A nanobody against a Paenibacillus YopX domain protein

The surface this nanobody covers is made of short strands, the loops beside them and the start of the target's chain. It offers a patch of aromatic and aliphatic side chains, exposed backbone for hydrogen bonding, and a scattering of charges. The target is a YopX protein domain-containing protein from an unclassified Paenibacillus.

Target sequence: MRNIKFRGKRVDNGEWVHGYLIGEDVIVGEIVEWDSEYFCTEFWQKVDPATVGQFIDLPNYGVWEGDIYEFTRPWSNGALERGVVKCTEHAEWAVNAWMLTGIYEHGKPIGNIHDNPELLQGENKLG

Starting nanobody, 121 residues: QVQLQESGGGLVQAGGSLRLSCAASGRISDFDTLGWYRQAPGKERELVATITSRGLPNYADSVRGRFTIARDNAKNTVYLQMNSLNPEDTAVYYCNAIRLLYAEGRVKPYWGQGTQVTVSS

Computed backbone of the complex, before any changes:
Amino acid sequence: MRNIKFRGKRVDNGEWVHGYLIGEDVIVGEIVEWDSEYFCTEFWQKVDPATVGQFIDLPNYGVWEGDIYEFTRPWSNGALERGVVKCTEHAEWAVNAWMLTGIYEHGKPIGNIHDNPELLQGENKLG
Amino acid sequence: QVQLQESGGGLVQAGGSLRLSCAASGRISDFDTLGWYRQAPGKERELVATITSRGLPNYADSVRGRFTIARDNAKNTVYLQMNSLNPEDTAVYYCNAIRLLYAEGRVKPYWGQGTQVTVSS
Repeated sequence: MRNIKFRGKRVDNGEWVHGYLIGEDVIVGEIVEWDSEYFCTEFWQKVDPATVGQFIDLPNYGVWEGDIYEFTRPWSNGALERGVVKCTEHAEWAVNAWMLTGIYEHGKPIGNIHDNPELLQGENKLG
Repeated sequence: QVQLQESGGGLVQAGGSLRLSCAASGRISDFDTLGWYRQAPGKERELVATITSRGLPNYADSVRGRFTIARDNAKNTVYLQMNSLNPEDTAVYYCNAIRLLYAEGRVKPYWGQGTQVTVSS
């Protein structure tokens, strides 16, 4: 059974865990056993729902919701832009005003909003 | 004892739309996650979309922007609006509900019987 991959920070130690999201705050591992009524997973971890992010499987690139993405602006003379990978109100992945599918090949993740919030401030540190 | 019944499947031309419905015999507010899975012939079942009790949706990237999951607690029903359909969306679509059993550390899934969606070119 193929599922959507998520990450989140464990409430018990603050470390990232990757797996499958159930509800808003439980990430479980792969199914290791099941019967007619239940299934068991490799692990079951409660996470901070504010840190939960979906994996976005782009061709030759892996990107997470909440990543801070730095890319060269289209139709610019090499101008760099950075922003957080977010889902729009139209359920599409974007960085600032740019659709992720249109810019991902011209950039890379440089951190994420949960570990590296200063990277958005660093973009504005001129002088 | 919770039963899930899908409806709304059928044959549609590429580019068309369908709306699937899943009626539950129990209160849908009692589940941690509601969702839709699909399975094409010869392929493993895959997650399409989920929605939490608070209404937070999540989508597989293959359907994002084209499909919308919604819940109506008053009608005890979960919907999947499927737009811009293509032949790769052809599959049996299954309604799913999941309850976390915290005391036992186990996951209890509930499944509907499935409804066929066929998208012709």

Numbering runs sequentially along each chain and follows no antibody scheme. All structures and outcomes here are computed predictions about the interface, and none is measured.

At the start, the binder's third recognition loop, CDR3, lies across target I22, V26, Y38, F39 and W44. CDR1 and CDR2 meet the target loop at G23 and E24, while the framework runs along the target's first few residues. Each design adds mutations to the running best, which is initially this starting nanobody.

The first design has Y to F at position 59, E to D at position 104 and V to I at position 107. Its predicted affinity, set against the running best, comes out behind. Binder F59 loses the backbone hydrogen bond that tyrosine makes to target Q54. Binder I107 keeps its backbone pairing with target F39 but trades I22 for V28 and W44. Position 104 has no steady contact either way. Elsewhere, binder Y102 gains a hydrogen bond to target D25, and binder E44 leaves target M1. No single mutation can be blamed, and none is kept.

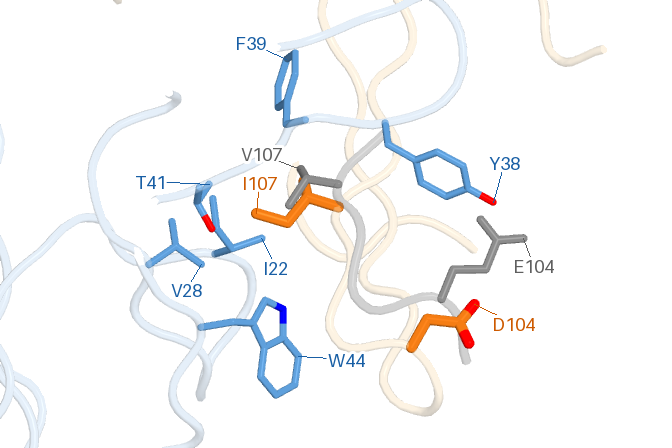
V to I at position 107 and E to D at position 104, with old side chains gray, new ones orange, and target residues including I22, V28, F39 and W44 blue. Each close-up shows one of several predicted models, with close polar atoms joined by dashes; the text goes by what most predictions agree on, which may be fewer bonds.

The binder is next changed by L to M at position 100 and R to F at position 106. What follows for predicted binding is a large impairment. In the running best, L100 nestles against target I22, V26 and W44, and R106 rests on target Y38. Flexible methionine may fill that hydrophobic site less snugly, but the variant has no reliable placement on the target, so its new contacts are unknown.

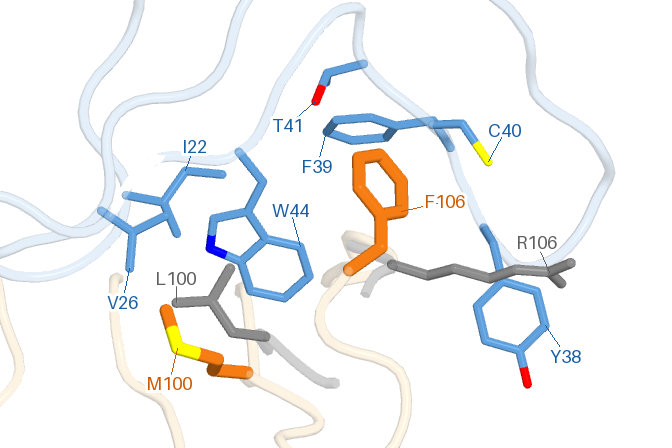
L to M at position 100 and R to F at position 106, overlaid on the earlier pose by target I22, V26, Y38 and W44.

Combining S to A at position 29, G to R at position 105 and R to K at position 106 renders the binder neither clearly more nor less potent in predicted binding. Position 29 stays without a steady contact. Binder R105 leans on target W44, which glycine only grazes, and K106 keeps target Y38 while adding C40. Lysine, like arginine, has a long carbon stem that can lie against a ring. The added contacts bring no evident benefit, and the starting nanobody remains the running best.

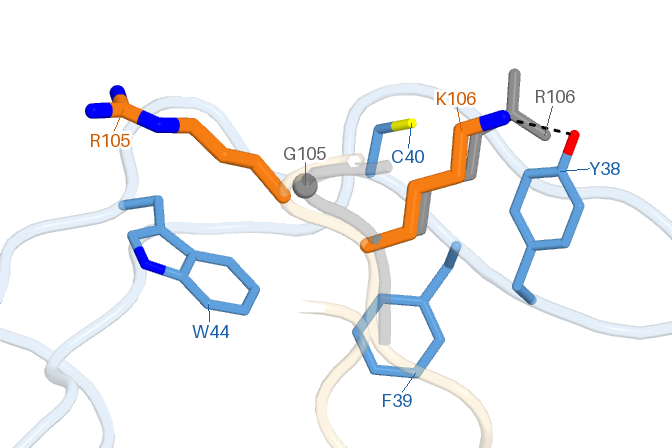
R to K at position 106 and G to R at position 105, with target Y38, C40 and W44.

With D to Y at position 32 and Y to P at position 59, computed affinity comes out far behind. Binder D32 only brushes target I22 and G23, while Y59 bonds through its backbone to target Q54. Proline may distort that backbone, or tyrosine may crowd position 32. There is no dependable model of the complex to tell these apart.

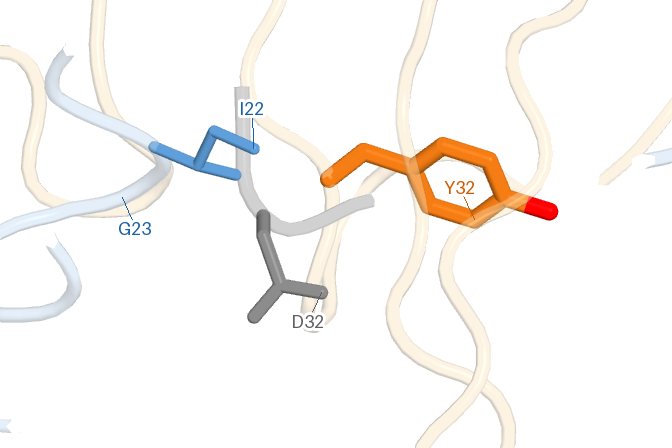
D to Y at position 32, overlaid on the earlier pose by target I22 and G23.

The next mutations are T to R at position 33, Y to R at position 102 and R to N at position 106. The expected result is severely impaired binding. The original residues hydrogen bond to the backbone of target G23, touch W44 and touch Y38, respectively. The new arrangement is uncertain, but arginine plausibly stands in poorly for either a small hydroxyl or an aromatic ring.

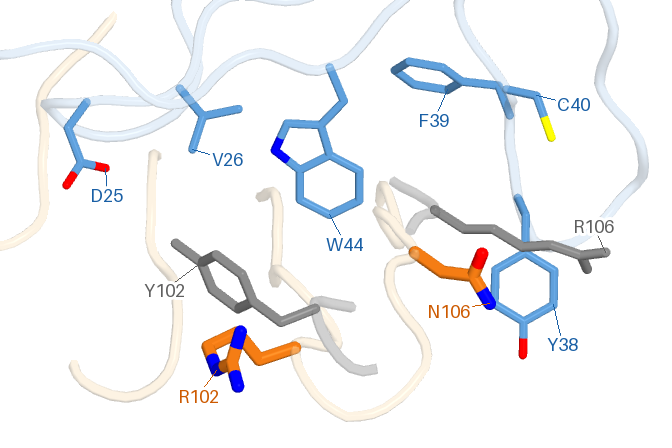
Y to R at position 102 and R to N at position 106, overlaid on the earlier pose by target D25, Y38 and W44.

Changing L to V at position 100 and R to L at position 106 makes the binder far less potent in the prediction, with no trustworthy fit to the target. Both side chains become shorter. Valine may fall short of target I22, V26 and W44, and leucine may not reproduce arginine's contact with Y38.

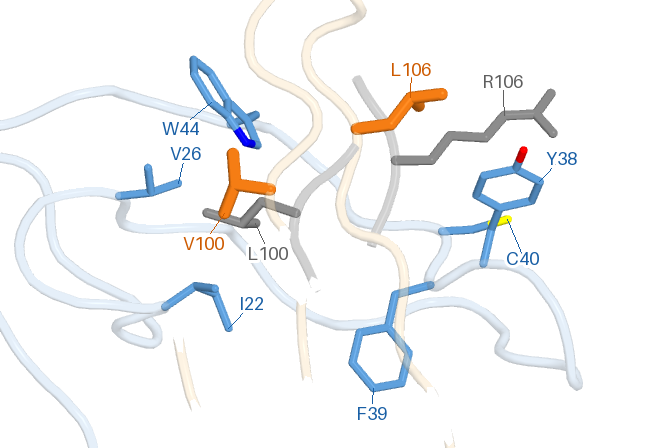
L to V at position 100 and R to L at position 106, with target I22, V26, Y38 and W44.

For D to S at position 32, Y to N at position 59 and L to F at position 100, modelled affinity falls far behind the running best. The binder's placement is unresolved. A rigid ring may fit badly where leucine meets target I22, V26 and W44, though the mutations beside target G23 and Q54 could also contribute.

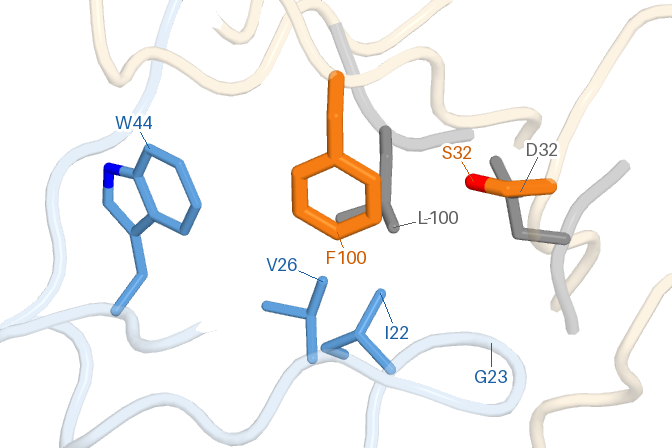
L to F at position 100 and D to S at position 32, with target I22, G23, V26 and W44.

The binder then takes T to L at position 33 and V to W at position 107. A steep loss of predicted binding follows. Leucine has no hydroxyl to offer the backbone of target G23, and tryptophan is much larger than the valine that sits against target I22 and F39. A lost bond and crowding are both reasonable guesses, as no convincing complex emerges.

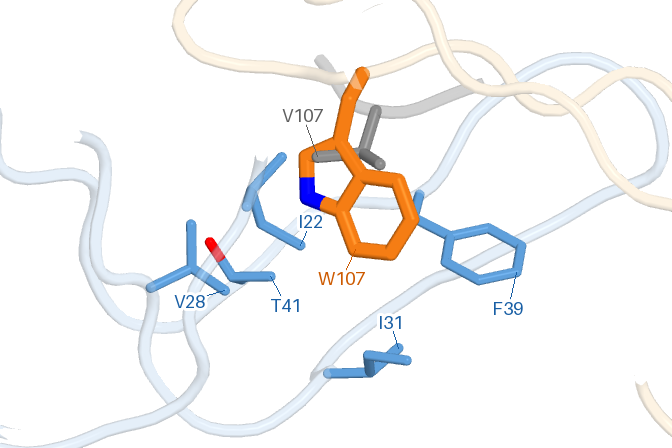
V to W at position 107, with target I22, V28, I31 and F39.

Together, L to W at position 101, R to G at position 106 and V to Y at position 107 are predicted to render the binder much less potent. Binder L101 and R106 both lie against target Y38, and V107 pairs with the backbone of target F39. The new contacts cannot be assigned, but two bulky rings and a flexible glycine could reshape this stretch of CDR3.

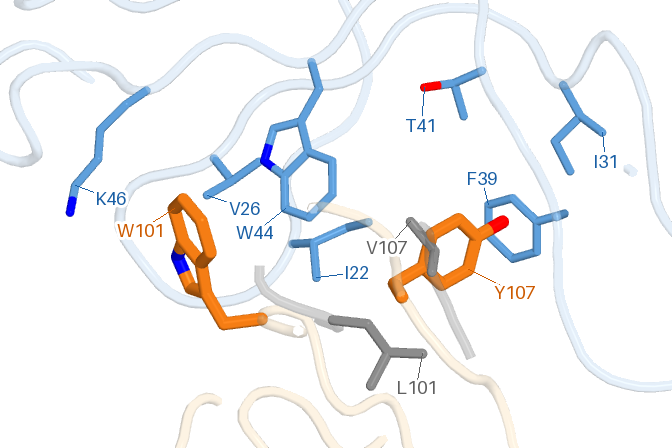
V to Y at position 107 and L to W at position 101, overlaid on the earlier pose by target I22, F39 and W44.

Another design carries L to R at position 56 and P to E at position 109. Its predicted affinity comes out ahead of the running best. Where binder L56 only skims target E24, R56 lies on V52 and forms a salt bridge with E65. Binder P109 rests on target Y38 and F39, whereas E109 keeps F39, forms a salt bridge with R2 and pairs with the backbone of E37. Unlike proline, glutamate has a backbone NH to donate.

Elsewhere, binder R54 exchanges its salt bridge with target E24 for a backbone hydrogen bond. Binder L47 gains a backbone bond to target N3, binder R106 reaches target C40, and binder E44 loses target M1. The new charge pairs plausibly help, though neither mutation can be credited alone. Both are carried forward in the new running best.

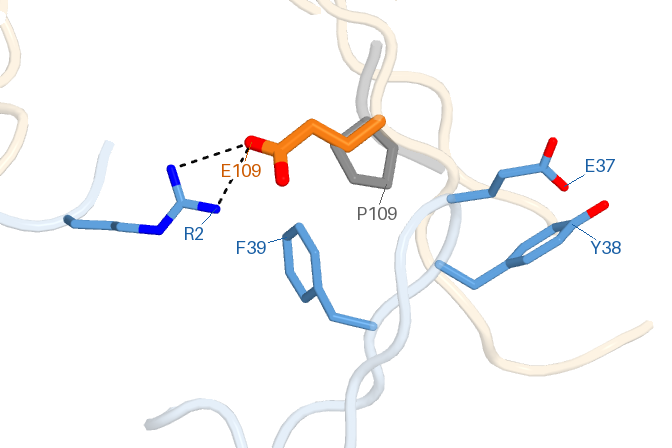
P to E at position 109, with target R2, E37, Y38 and F39.

This binder is changed by D to N at position 32 and I to P at position 98. Computed binding is heavily impaired, and no reliable complex is found. Binder D32 makes only glancing contact, while I98 sits on target I22 at the base of CDR3. Proline there may disturb the backbone that launches the loop.

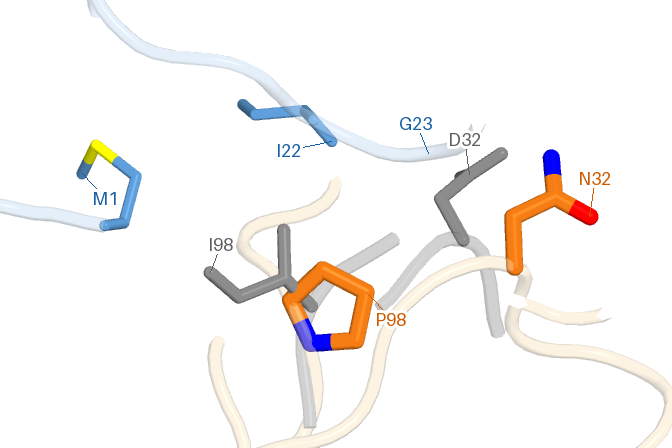
D to N at position 32 and I to P at position 98, overlaid on the earlier pose by target M1, I22 and G23.

Introducing T to Q at position 33, T to S at position 52 and I to E at position 98 leaves the binder far less potent in the model. The old residues engage target I22, G23 and E24, and none of the new ones holds a steady contact. The binder shifts, losing its backbone bonds to target N3 and E24 and its salt bridge with E65. One possibility is that glutamine is too long for threonine's place beside target G23.

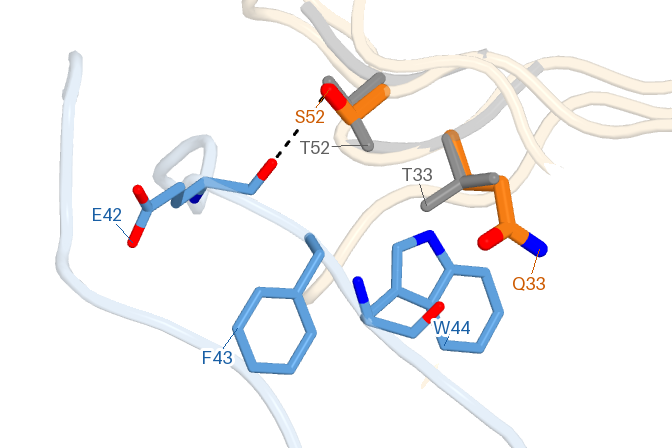
T to Q at position 33 and T to S at position 52, with the old binder overlaid on the new pose by target E42, F43 and W44.

With D to Y at position 32, R to L at position 106 and K to W at position 108, expected affinity ends up far behind. Binder R106 and K108 both lie along target Y38, with R106 also touching C40. Their replacements may suit that spot poorly, or tyrosine may crowd target I22 and G23. The structure is too uncertain to say.

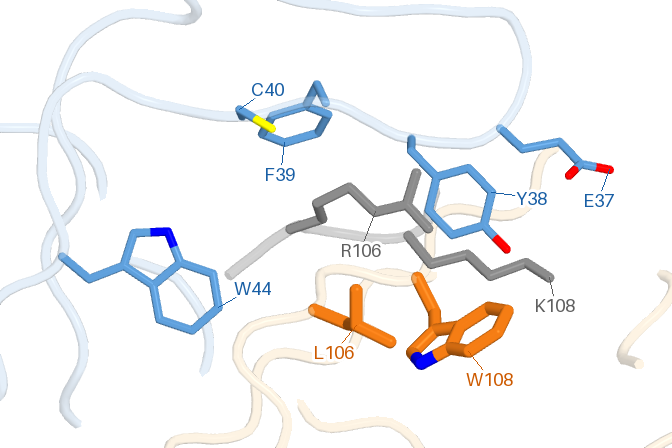
R to L at position 106 and K to W at position 108, overlaid on the earlier pose by target E37, Y38 and C40.

Next come V to M at position 107 and K to H at position 108. What follows is a major drop in predicted binding, without a credible bound arrangement. In the running best, V107 fits among target I22, F39 and W44, and K108 touches target Y38. Branched valine favors an extended backbone, so methionine may support the pairing with target F39 less well, although histidine could share the blame.

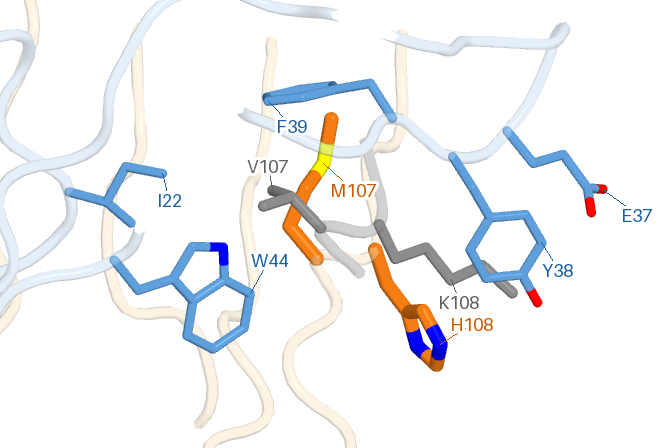
V to M at position 107 and K to H at position 108, overlaid on the earlier pose by target I22, Y38, F39 and W44.

The combination of T to S at position 52, I to E at position 98 and G to A at position 105 renders the binder more potent in predicted binding. Binder S52 retains a hydroxyl, the contacts with target G23 and E24, and the hydrogen bond to E24. Binder E98 gives up target I22 for a salt bridge with R2, taking over that partner from binder E109. Alanine, like glycine, hardly meets target C40 and W44, and binder L47 gains a backbone pairing with target M1.

The new salt bridge is a plausible but unisolated cause. S52 and E98 also appear in the design that shifts on the target, which points to glutamine at position 33 as the likely problem there. S52, E98 and A105 all join the running best.

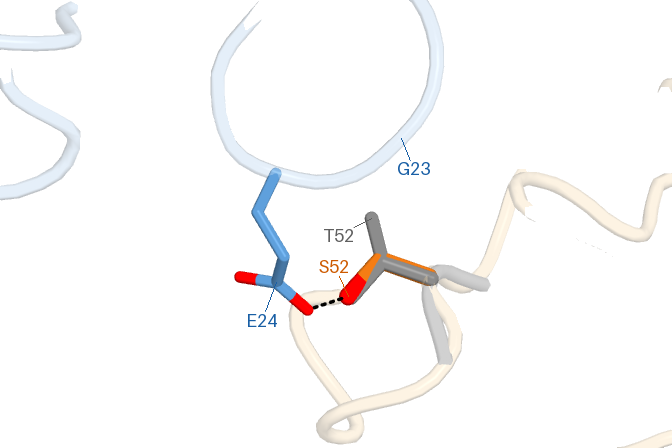
T to S at position 52, with target G23 and E24.

For L to F at position 100 and Y to F at position 102, computed affinity comes out far behind, and the binder cannot be placed with confidence. Both original residues touch target W44, and L100 also meets I22 and V26. This second setback with F100 suggests a shape mismatch, though the missing hydroxyl at position 102 may matter too.

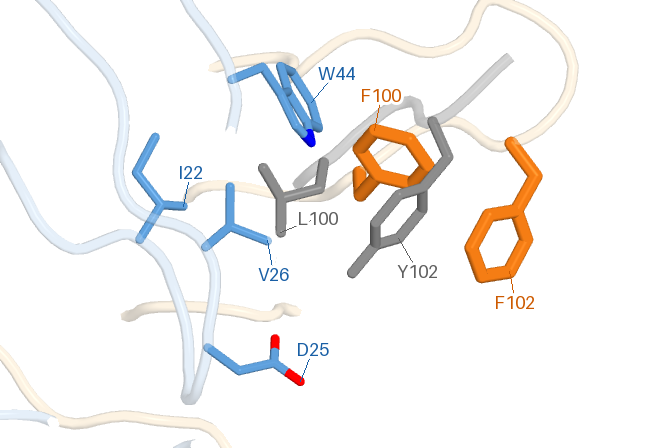
L to F at position 100 and Y to F at position 102, overlaid on the earlier pose by target I22, D25, V26 and W44.

The binder is changed by R to L at position 56, V to A at position 107 and E to N at position 109. Modelled binding suffers greatly, and the new contacts are unclear. Leucine cannot form the salt bridge with target E65, and alanine offers little to I22, F39 and W44, so either could be responsible. Asparagine could in principle keep glutamate's backbone bond to target E37.

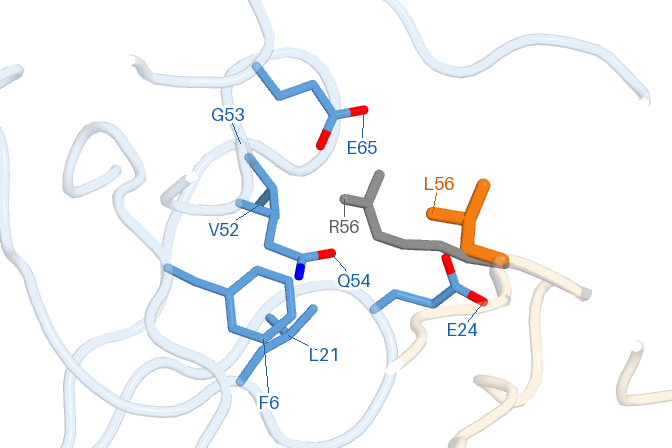
R to L at position 56, overlaid on the earlier pose by target E24, V52 and E65.

Mutating S to I at position 53, Y to L at position 59 and R to P at position 106 is predicted to make the binder far less potent. Binder S53 scarcely reaches target E24, Y59 bonds to Q54 and rests on A91, and R106 covers Y38 and C40. Proline might upset the backbone pairing of neighboring binder V107, but no dependable structure supports that inference.

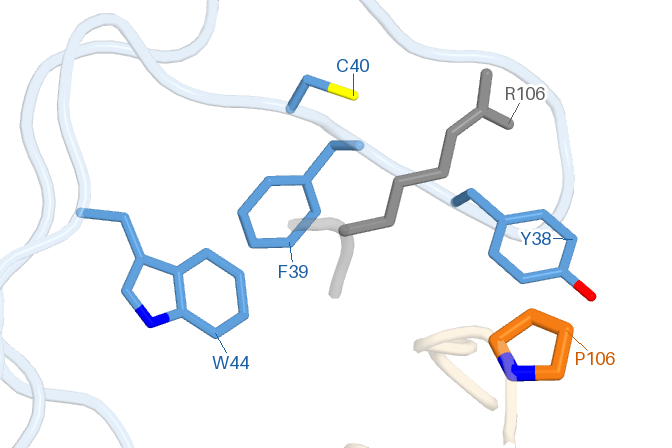
R to P at position 106, overlaid on the earlier pose by target Y38, F39 and C40.

The best design overall carries T to S at position 52, L to R at position 56, I to E at position 98, G to A at position 105 and P to E at position 109. Its predicted binding is far better than the starting nanobody's, with moderate confidence in the modelled interface.

Final sequence: QVQLQESGGGLVQAGGSLRLSCAASGRISDFDTLGWYRQAPGKERELVATISSRGRPNYADSVRGRFTIARDNAKNTVYLQMNSLNPEDTAVYYCNAERLLYAEARVKEYWGQGTQVTVSS

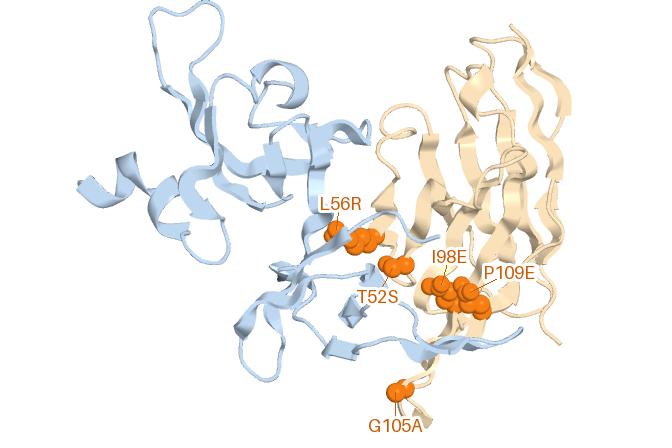
The whole final complex, with the target pale blue, the binder pale orange and side chains that differ from the start as orange spheres.

Against this target, the predictions favor a closely fitted CDR3: leucine at position 100 and valine at position 107 on the patch formed by target I22, V26, F39 and W44, with tyrosine at position 102 beside W44. Target Y38 is covered by binder L101 and long basic side chains at positions 106 and 108, while binder positions 107 and 109 pair with the target's backbone. Around this core, they favor arginine at position 56 for target E65 and glutamates at positions 98 and 109 near target R2. Small hydroxyl residues at positions 33 and 52 suit target G23 and E24. Binder Y59 and R64 hold target Q54, and binder R45 and L47 hold the start of the target's chain.

The predictions disfavor designs that reshape the side chain at position 100 or 107, enlarge position 33, replace binder Y59, remove the basic side chain at position 106 or 108, or put proline at position 59, 98 or 106. Every one of those mutations comes with others, so these are cautions drawn from combinations. The gains come from designs that leave binder L100 and V107 in place and pair opposite charges around them.